The target is an SRPBCC family protein from Planctomycetota. Its site combines the side chains of several strands with two loops rich in aromatic and acidic residues, and the binder is an antibody Fv.

Target sequence: MVEREADGIWITLKEVIFAAPSEVAAAVATASGLCRWLAVIAEYPTEEGETLSISWDREWTHSTDVRVLAYECDRMNDGHARVKWEWFPTPLHEHSTPVELTVSPLPDKGGDTGGARVIVRHGPFLAIDGDLDAILPVADSAESWRWYLCNLRSVLEAKHDMRAIRPL

Starting design: VH: QVQLVQSGAEVKKPGASVKVSCKASGYTFTYYLMHWVRQAPGQGLEWVGWIRPHNGPPFYAQKFRGRVTMTRDTSISTAYMELSRLRSDDTAVYYCARGLTPDSNNFFAYWGRGTLVTVSS VL: QAVLTQPPSVSGAPGQRVTISCTGSSSNGERLVAVHWYQQLPGTAPKLLIYGSSDRASGVPDRFSGSKSGTSASLAITGLQAEDEADYYCQSKFRRSKARVFGGGTQLTVL

Here is the predicted structure of the unmutated complex.
């Protein structure tokens, strides 16, 4: 969902994942977890102010460095996590648009399946005037995060990584 | 067209400071790291560091920590590198450089023409 | 601590093939990642030739090629031309370092 809020435009995406909440929390809060669905290689310091480094390939040809703005990972029984990254949208934005991922267990209704909710909050984008150039990073970011959230679900529920390279 | 236009040559005395500028055009300045690379006369290339054009901290090569300061002015799409307590072995051409894409900052696709800084007594 | 070693010079006749090696070492045993290559003509800024060990930059002729095996990388120039006389630099990043490292450079002479 893309909505205008008081401080700018925000992307809010939600995904329900039928996997152990602790596994879902680790998927967003650890280097090995990120490598399952988002990164090819990750170097993830778990301290605020330190740099998360993501390589998009095996050779560090393409990589992204972002500052960790928040890190809260509950490794206990109930699988909570909250991480926040100083993200910069490519290629159109002058200011950071932080990305926050929040993991929480689904409410227990007596079912046999565990599950967690992942919420992505990305913003604020300061594109105020309906300028078409200001819209593109919002659209590109929403599309990319939706796709990666689908991959996270695919990896955790079906052990299928959608990022597999396919010849054209 | 991506262009990186650097300030003119400088002559400095030992102990002084120099501030080199790099004005970017043809792309969104704030989406890319700006790197600085130097080359002493007859020598190879040496990476100095990078700055995020946003308010994030710069990262400097260890050799230059304590003497280099990288800044920018986003209103004019310009990056700056300042080197203090100059020595004669700081005589070099100083280049600004940018990666290919925002995610391709481990190599340098676009270069300024360089700024010669001469440090002589 | 991370070092990229290149031969100081190589030479070849017009039409020949030359190769320039780039060998990485690190005091903490870190692995060499993708290697990039630059051409520098006298009095000019470096120009990107090869990135990601083997991908040619836009406008670079296909007689320039790059490869990497283990801790060594190679730039090959076939059909050598007089205009190829220049300095060539390899550059990389070691896996856990944020520092970018250049090789010492190789002077190519066309005979």
């Amino acid at each position: 969902m893309v909505e205008r809020e008081a401080d700018g435009i925000w992307i809010t995406l939600k995904e329900v994942i039928f996997a152990a909440p602790s596994e879902v929390a680790a998927a967003v809060a650890t280097a090995s977890g990120l490598c399952r669905w988002l990164a090819v290689i990750a170097e993830y310091p778990t301290e605020e102010g330190e740099t998360l480094s993501i390589s998009w390939d095996r050779e560090w040809t393409h990589s992204t460095d972002v500052r960790v703005l928040a890190y809260e990972c509950d490794r206990m029984n109930d699988g909570h996590a909250r991480v926040k990254w100083e993200w910069f949208p490519t290629p159109l934005h002058e200011h950071s648009t932080p990305v926050e991922l929040t993991v929480s267990p689904l409410p227990d209704k007596g079912g046999d399946t565990g599950g967690a909710r992942v919420i992505v909050r990305h913003g604020p984008f300061l594109a105020i005037d309906g300028d078409l150039d200001a819209i593109l990073p919002v659209a590109d970011s929403a599309e990319s995060w939706r796709w990666y959230l689908c991959n996270l679900r695919s990896v955790l529920e079906a052990k299928h990584d959608m990022r597999a390279i396919r010849p054209l | 067209q991506v262009q990186l236009v650097q300030s003119g040559a400088e002559v400095k005395k030992p102990g002084a400071s120099v501030k080199v500028s790099c004005k970017a055009s043809g792309y969104t300045f704030t989406y890319y790291l700006m790197h600085w690379v130097r080359q002493a006369p007859g020598q190879g290339l040496e990476w100095v560091g990078w700055i995020r054009p946003h308010n994030g901290p710069p990262f400097y090569a260890q050799k230059f920590r304590g003497r280099v300061t990288m800044t920018r002015d986003t209103s004019i799409s310009t990056a700056y590198m300042e080197l203090s307590r100059l020595r004669s072995d700081d005589t070099a051409v100083y280049y600004c450089a940018r990666g290919l894409t925002p995610d391709s900052n481990n190599f340098f696709a676009y270069w300024g023409r360089g700024t010669l800084v001469t440090v002589s007594s | 601590q991370a070092v990229l070693t290149q031969p100081p010079s190589v030479s070849g006749a017009p039409g020949q093939r030359v190769t320039i090696s780039c060998t990485g070492s690190s005091s903490n045993g870190e692995r060499l990642v993708a290697v990039h290559w630059y051409q520098q003509l006298p009095g000019t800024a470096p120009k990107l030739l090869i990135y990601g060990s083997s991908d040619r930059a836009s406008g670079v002729p296909d007689r320039f090629s790059g490869s990497k095996s283990g801790t060594s990388a190679s730039l090959a120039i076939t059909g050598l031309q007089a205009e190829d006389e220049a300095d060539y630099y390899c550059q990389s990043k070691f896996r856990r370092s944020k520092a970018r490292v250049f090789g010492g450079g190789t002077q190519l002479t066309v005979l």

All structures and binding outcomes described here are computed, not measured. Binder residues are marked HC (heavy chain) or LC (light chain), unmarked residues belong to the target, and numbering is sequential along each chain. The starting design serves as the current lead until a variant outranks it.

The first design, HC Y31W, is predicted to bind more weakly. In CDR-H1, HC Tyr31 lies along the loop from Pro89 to His93 and hydrogen bonds to its backbone. Tryptophan is bulkier and has no hydroxyl, which may spoil that fit, although the variant cannot be placed reliably.

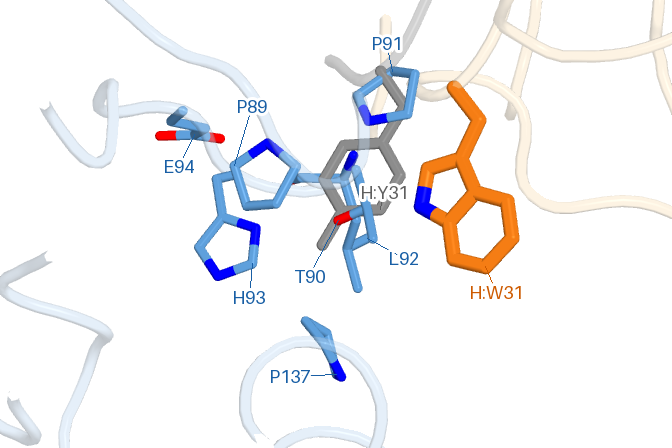
HC Y31W beside Pro89 to Glu94, with the old side chain gray, the new one orange and target residues blue. Each close-up shows one of several predicted models, with close polar atoms joined by dashes; the text follows the consensus of the predictions, so the two can differ.

With LC A34V, the antibody is expected to be a weaker binder. LC Ala34 in CDR-L1 rests against Glu59, and their backbones share a hydrogen bond. A branched side chain might crowd so close an approach, but the modelled complex is too uncertain to confirm this.

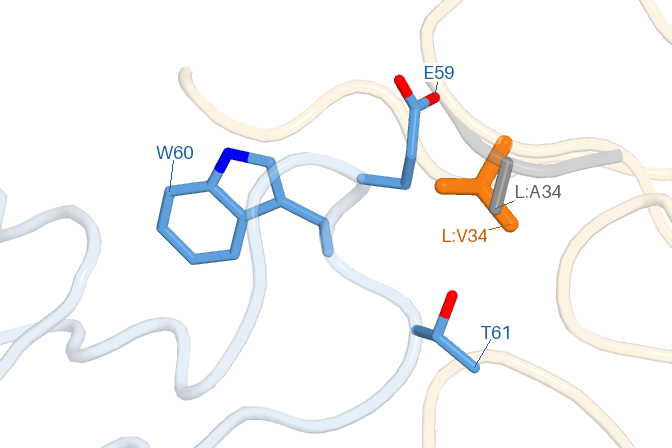
LC A34V laid onto the earlier pose, near Glu59, Trp60 and Thr61.

Pairing HC D103L with LC K98Q weakens predicted binding. HC Asp103 in CDR-H3 touches Trp56 and hydrogen bonds to Thr64 and the Ser63 backbone, while LC Lys98 in CDR-L3 hydrogen bonds to Thr51. Both mutations remove a charge, but the variant has no dependable structure to show what this changes.

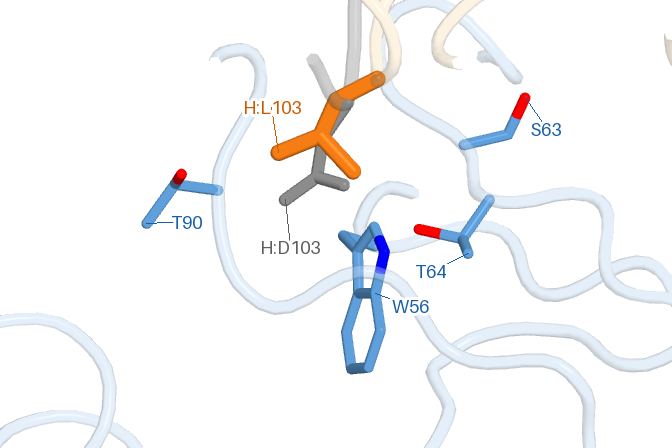
HC D103L among Trp56, Ser63, Thr64 and Thr90.

The CDR-H2 mutations HC N55S and HC P57F together give a design predicted to bind more tightly, and both are carried forward. Neither original residue engages the target consistently, whereas the serine hydrogen bonds to Glu86 and the phenylalanine lies against Arg67, a good partner for an aromatic ring. Elsewhere, new contacts form with Glu59, Trp60 and Asp65, and hydrogen bonds to the Pro91 and Glu94 backbones disappear. The gain cannot be assigned to either mutation alone.

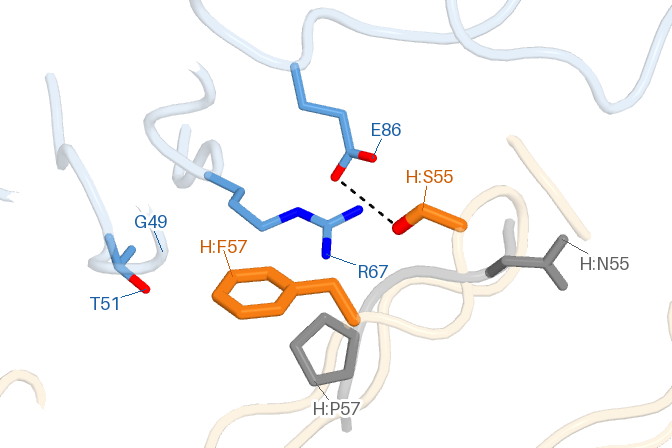
HC N55S and HC P57F with Thr51, Arg67 and Glu86.

LC R95V is expected to make a stronger binder and joins the current lead. The CDR-L3 arginine contacts Glu43 and Trp60 and forms a salt bridge with the former. Valine keeps the packing and gives up the bridge. The contacts do not explain the improvement, though a short, rigid side chain may cost less to immobilize.

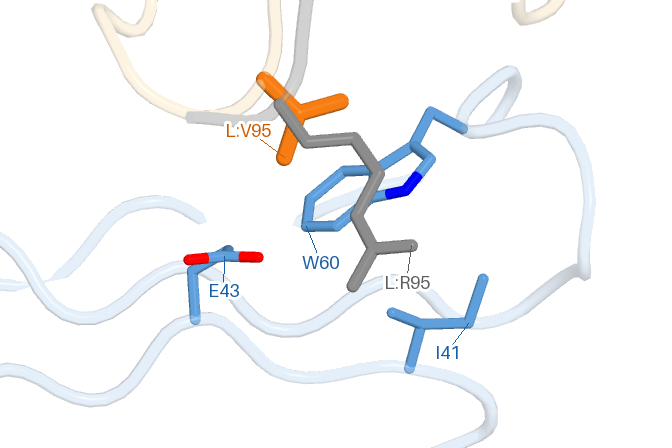
LC R95V near Ile41, Glu43 and Trp60.

For HC R52S, the prediction is weaker binding. HC Arg52 reaches from CDR-H2 to hydrogen bond with the Asp65 backbone. Serine, probably too short for that distance, makes no lasting contact, and a new bond from HC His54 to the His95 backbone apparently does not compensate.

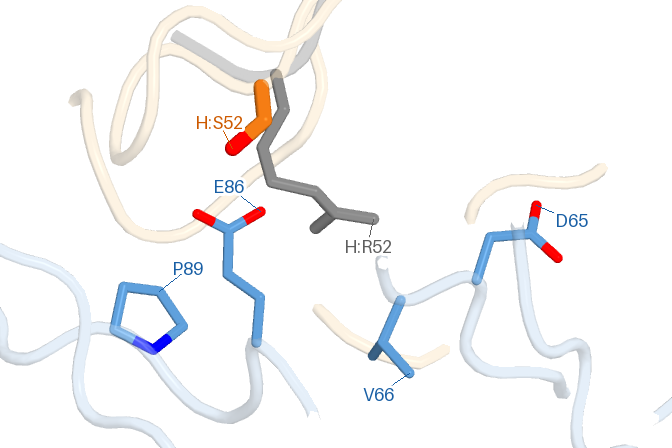
HC R52S near Asp65, Val66, Glu86 and Pro89.

The HC T28Y design is predicted to bind more tightly and becomes the current lead. At this stage the CDR-H1 threonine only grazes Pro91, whereas tyrosine rests on Leu92. Covering this hydrophobic side chain with a ring plausibly accounts for the gain.

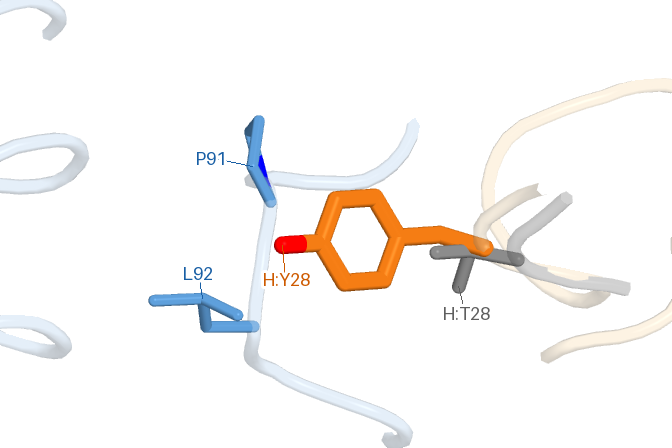
HC T28Y beside Pro91 and Leu92.

Combining HC D103Y and LC V33G is expected to give a far weaker binder. The tyrosine preserves the backbone bond to Ser63 and adds contact with Phe88. Glycine, however, gives up the packing of LC Val33 against Glu59 and Trp60, and neighbouring LC Ala34 loses Thr61. A loosened CDR-L1 is one explanation, but the tyrosine may also contribute.

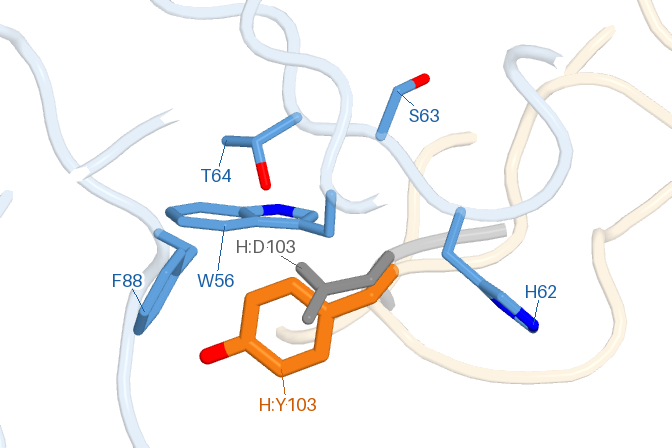
HC D103Y among Trp56, Ser63, Thr64 and Phe88.

A design carrying HC F57Y and LC V33D is predicted to bind much more weakly. The tyrosine still meets Arg67, although HC Ser55 loses its bond to Glu86. The aspartate keeps the valine's neighbours, Glu59 and Trp60, but sets a negative charge beside the glutamate. Repulsion is plausible, though this pair does not isolate it.

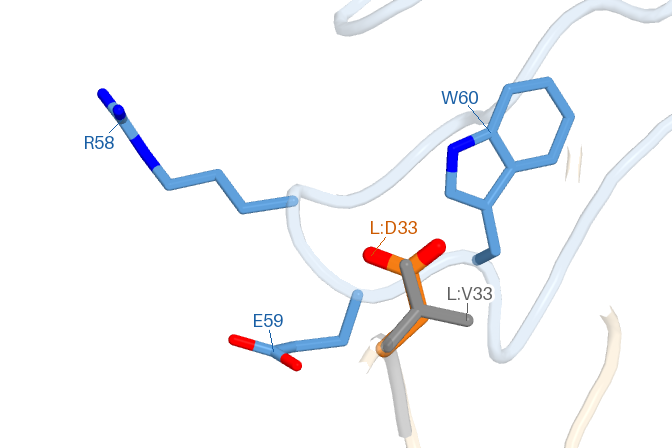
LC V33D beside Arg58, Glu59 and Trp60.

When HC F57Y accompanies HC D103H, predicted binding is far weaker. Here the tyrosine fails to hold the Arg67 contact that phenylalanine makes. The histidine retains the Ser63 backbone bond, hydrogen bonds to Thr64 and touches Phe88, so added contacts need not mean a better design. Both designs containing HC Tyr57 fare badly, but each has a second mutation.

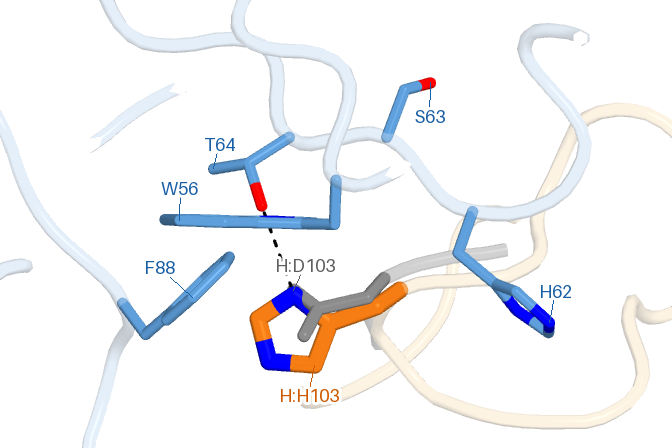
HC D103H with Trp56, Ser63, Thr64 and Phe88.

HC Y31S together with LC A34K is expected to produce a much weaker binder. The antibody adopts a different pose: the serine bonds to Arg67 instead of covering Pro89 to Pro91, and the lysine merely brushes Asp129, without the alanine's hold on Glu59 and Thr61. One or both original residues probably help to set the orientation.

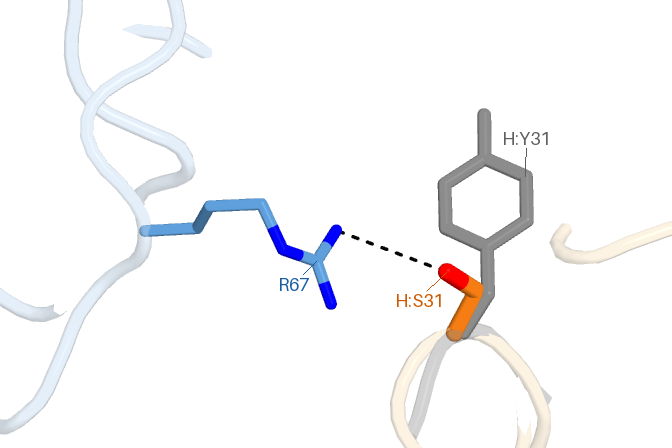
HC Y31S near Arg67, with the old binder laid onto the new pose.

With HC Y28T and HC H54Y, the design is predicted to bind more weakly. Restoring threonine removes the Leu92 contact. HC His54 sits among Glu86, Pro89, His95 and Ser96 and bonds to the Trp87 backbone, whereas its replacement keeps only Pro89 and Ser96, bonding to the latter's backbone. Because the reversion undoes an earlier gain, the effect of HC H54Y itself is unclear.

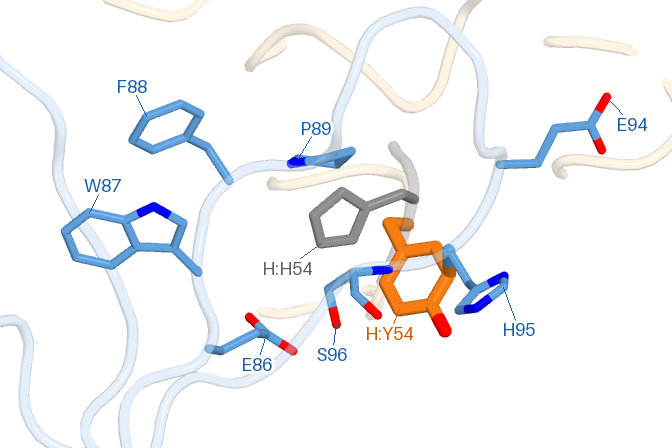
HC H54Y between Glu86 to Pro89 and Glu94 to Ser96.

LC K93R yields an expected stronger binder and is retained. Like the lysine, the CDR-L3 arginine lies against Trp60 and forms a salt bridge with Asp65, but it also hydrogen bonds to Ser53. Its broad guanidinium group can serve several partners at once, which likely explains the advantage.

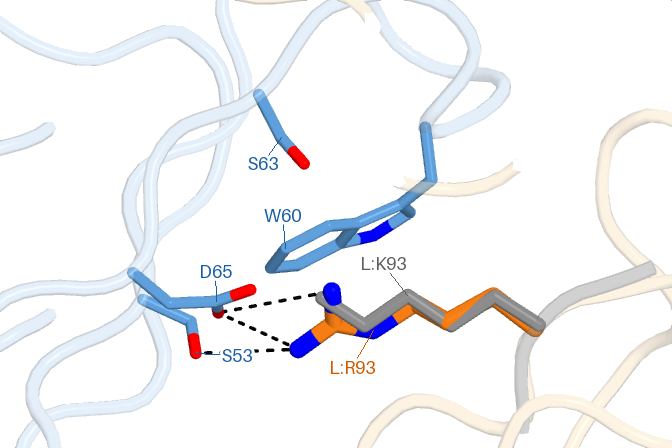
LC K93R among Ser53, Trp60, Ser63 and Asp65.

HC D103E leaves predicted binding about the same, so the current lead keeps aspartate. Glutamate preserves the charge and the backbone bond to Ser63, and its added contact with Trp56 brings no evident benefit.

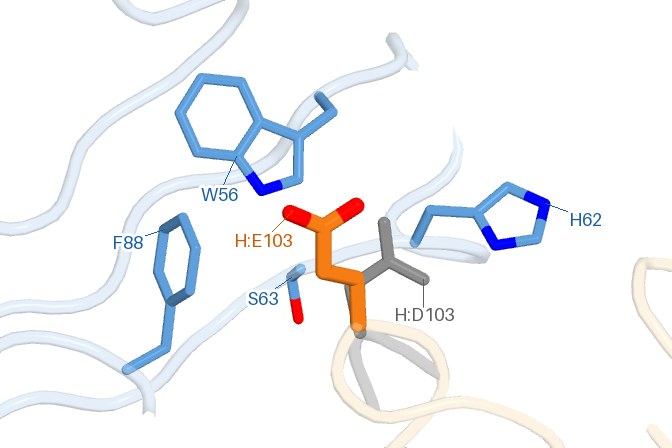
HC D103E near Trp56, His62, Ser63 and Phe88.

The combination of HC Y28T and HC R52W is predicted to bind more tightly and becomes the current lead. The threonine exchanges Leu92 for contact with Pro91 and a hydrogen bond to its backbone. Tryptophan bonds to the Asp65 backbone, as arginine does, and also lies against Phe88, which HC Pro102 and HC Asp103 now touch as well. Since threonine was previously the poorer choice, enclosure of Phe88 is a plausible cause, but HC R52W is not tested alone.

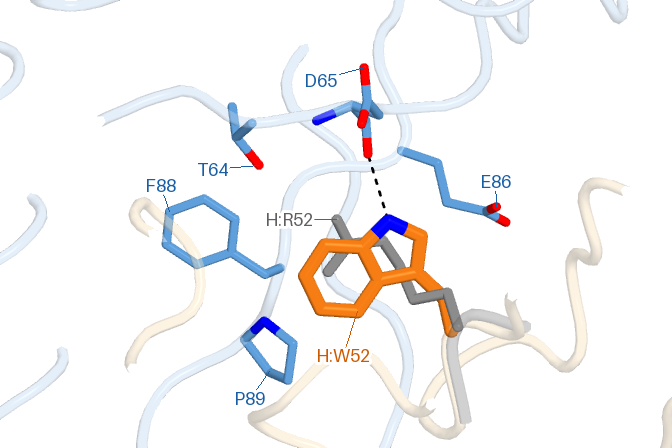
HC R52W with Asp65, Glu86, Phe88 and Pro89.

Introducing HC S55Y and LC G52V is expected to give a far weaker binder. The tyrosine presses against Glu86 and Ser96 without the serine's hydrogen bond, and adjacent HC His54 loses Pro89. In CDR-L2, valine contacts Thr61, which glycine scarcely reaches. Added bulk at either position may displace neighbouring contacts.

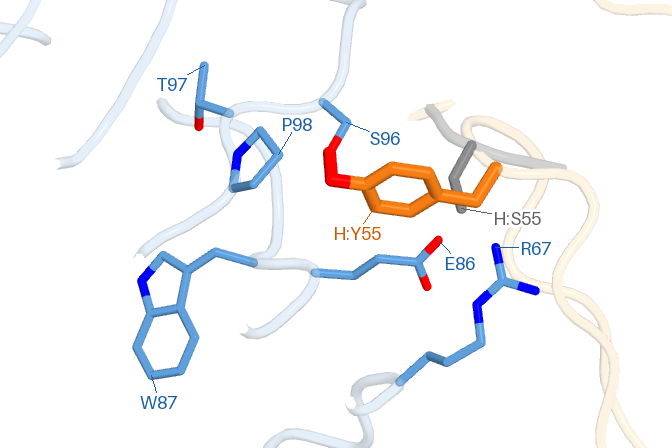
HC S55Y near Arg67, Glu86, Trp87 and Ser96.

The best design overall carries HC R52W, HC N55S, HC P57F, LC K93R and LC R95V. It is predicted to bind far more tightly than the starting design, through a confidently modelled interface.

Final design: VH: QVQLVQSGAEVKKPGASVKVSCKASGYTFTYYLMHWVRQAPGQGLEWVGWIWPHSGFPFYAQKFRGRVTMTRDTSISTAYMELSRLRSDDTAVYYCARGLTPDSNNFFAYWGRGTLVTVSS VL: QAVLTQPPSVSGAPGQRVTISCTGSSSNGERLVAVHWYQQLPGTAPKLLIYGSSDRASGVPDRFSGSKSGTSASLAITGLQAEDEADYYCQSRFVRSKARVFGGGTQLTVL

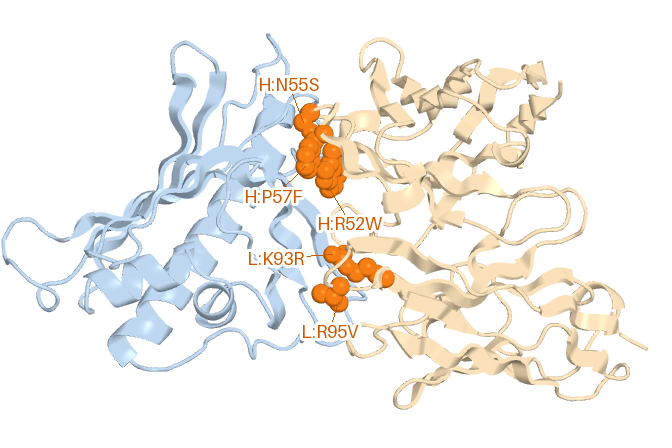
The final complex, with the target pale blue, the binder pale orange and side chains that differ from the start as orange spheres.

Overall, the predictions favor a binder that holds both loops and the strands between them. Along Phe88 to Pro91, they favor tyrosine at HC 31 and, at HC 52, a large hydrogen-bond donor that also reaches the Asp65 backbone. Histidine at HC 54 packs alongside, while a small polar residue at HC 55 and phenylalanine at HC 57, favored as a pair, meet Glu86 and Arg67. Tyrosine helps at HC 28 in one background, although the best design has threonine.

Around Glu59 and Trp60, the preferred designs use compact nonpolar residues at LC 33, 34 and 95. Basic residues answer the target's acids, with LC Arg31 and LC Lys68 at Glu59, and LC Arg93 and LC Arg100 at Asp65. CDR-H3 pairs with the Ser63 backbone through HC 103, where either acidic residue serves. The predictions disfavor tryptophan at HC 31, serine at HC 52 and valine at LC 34. Less certainly, because the evidence comes from paired mutations, they also disfavor glycine or aspartate at LC 33, tyrosine at HC 57, loss of the acid at HC 103, and extra bulk at HC 55 or LC 52.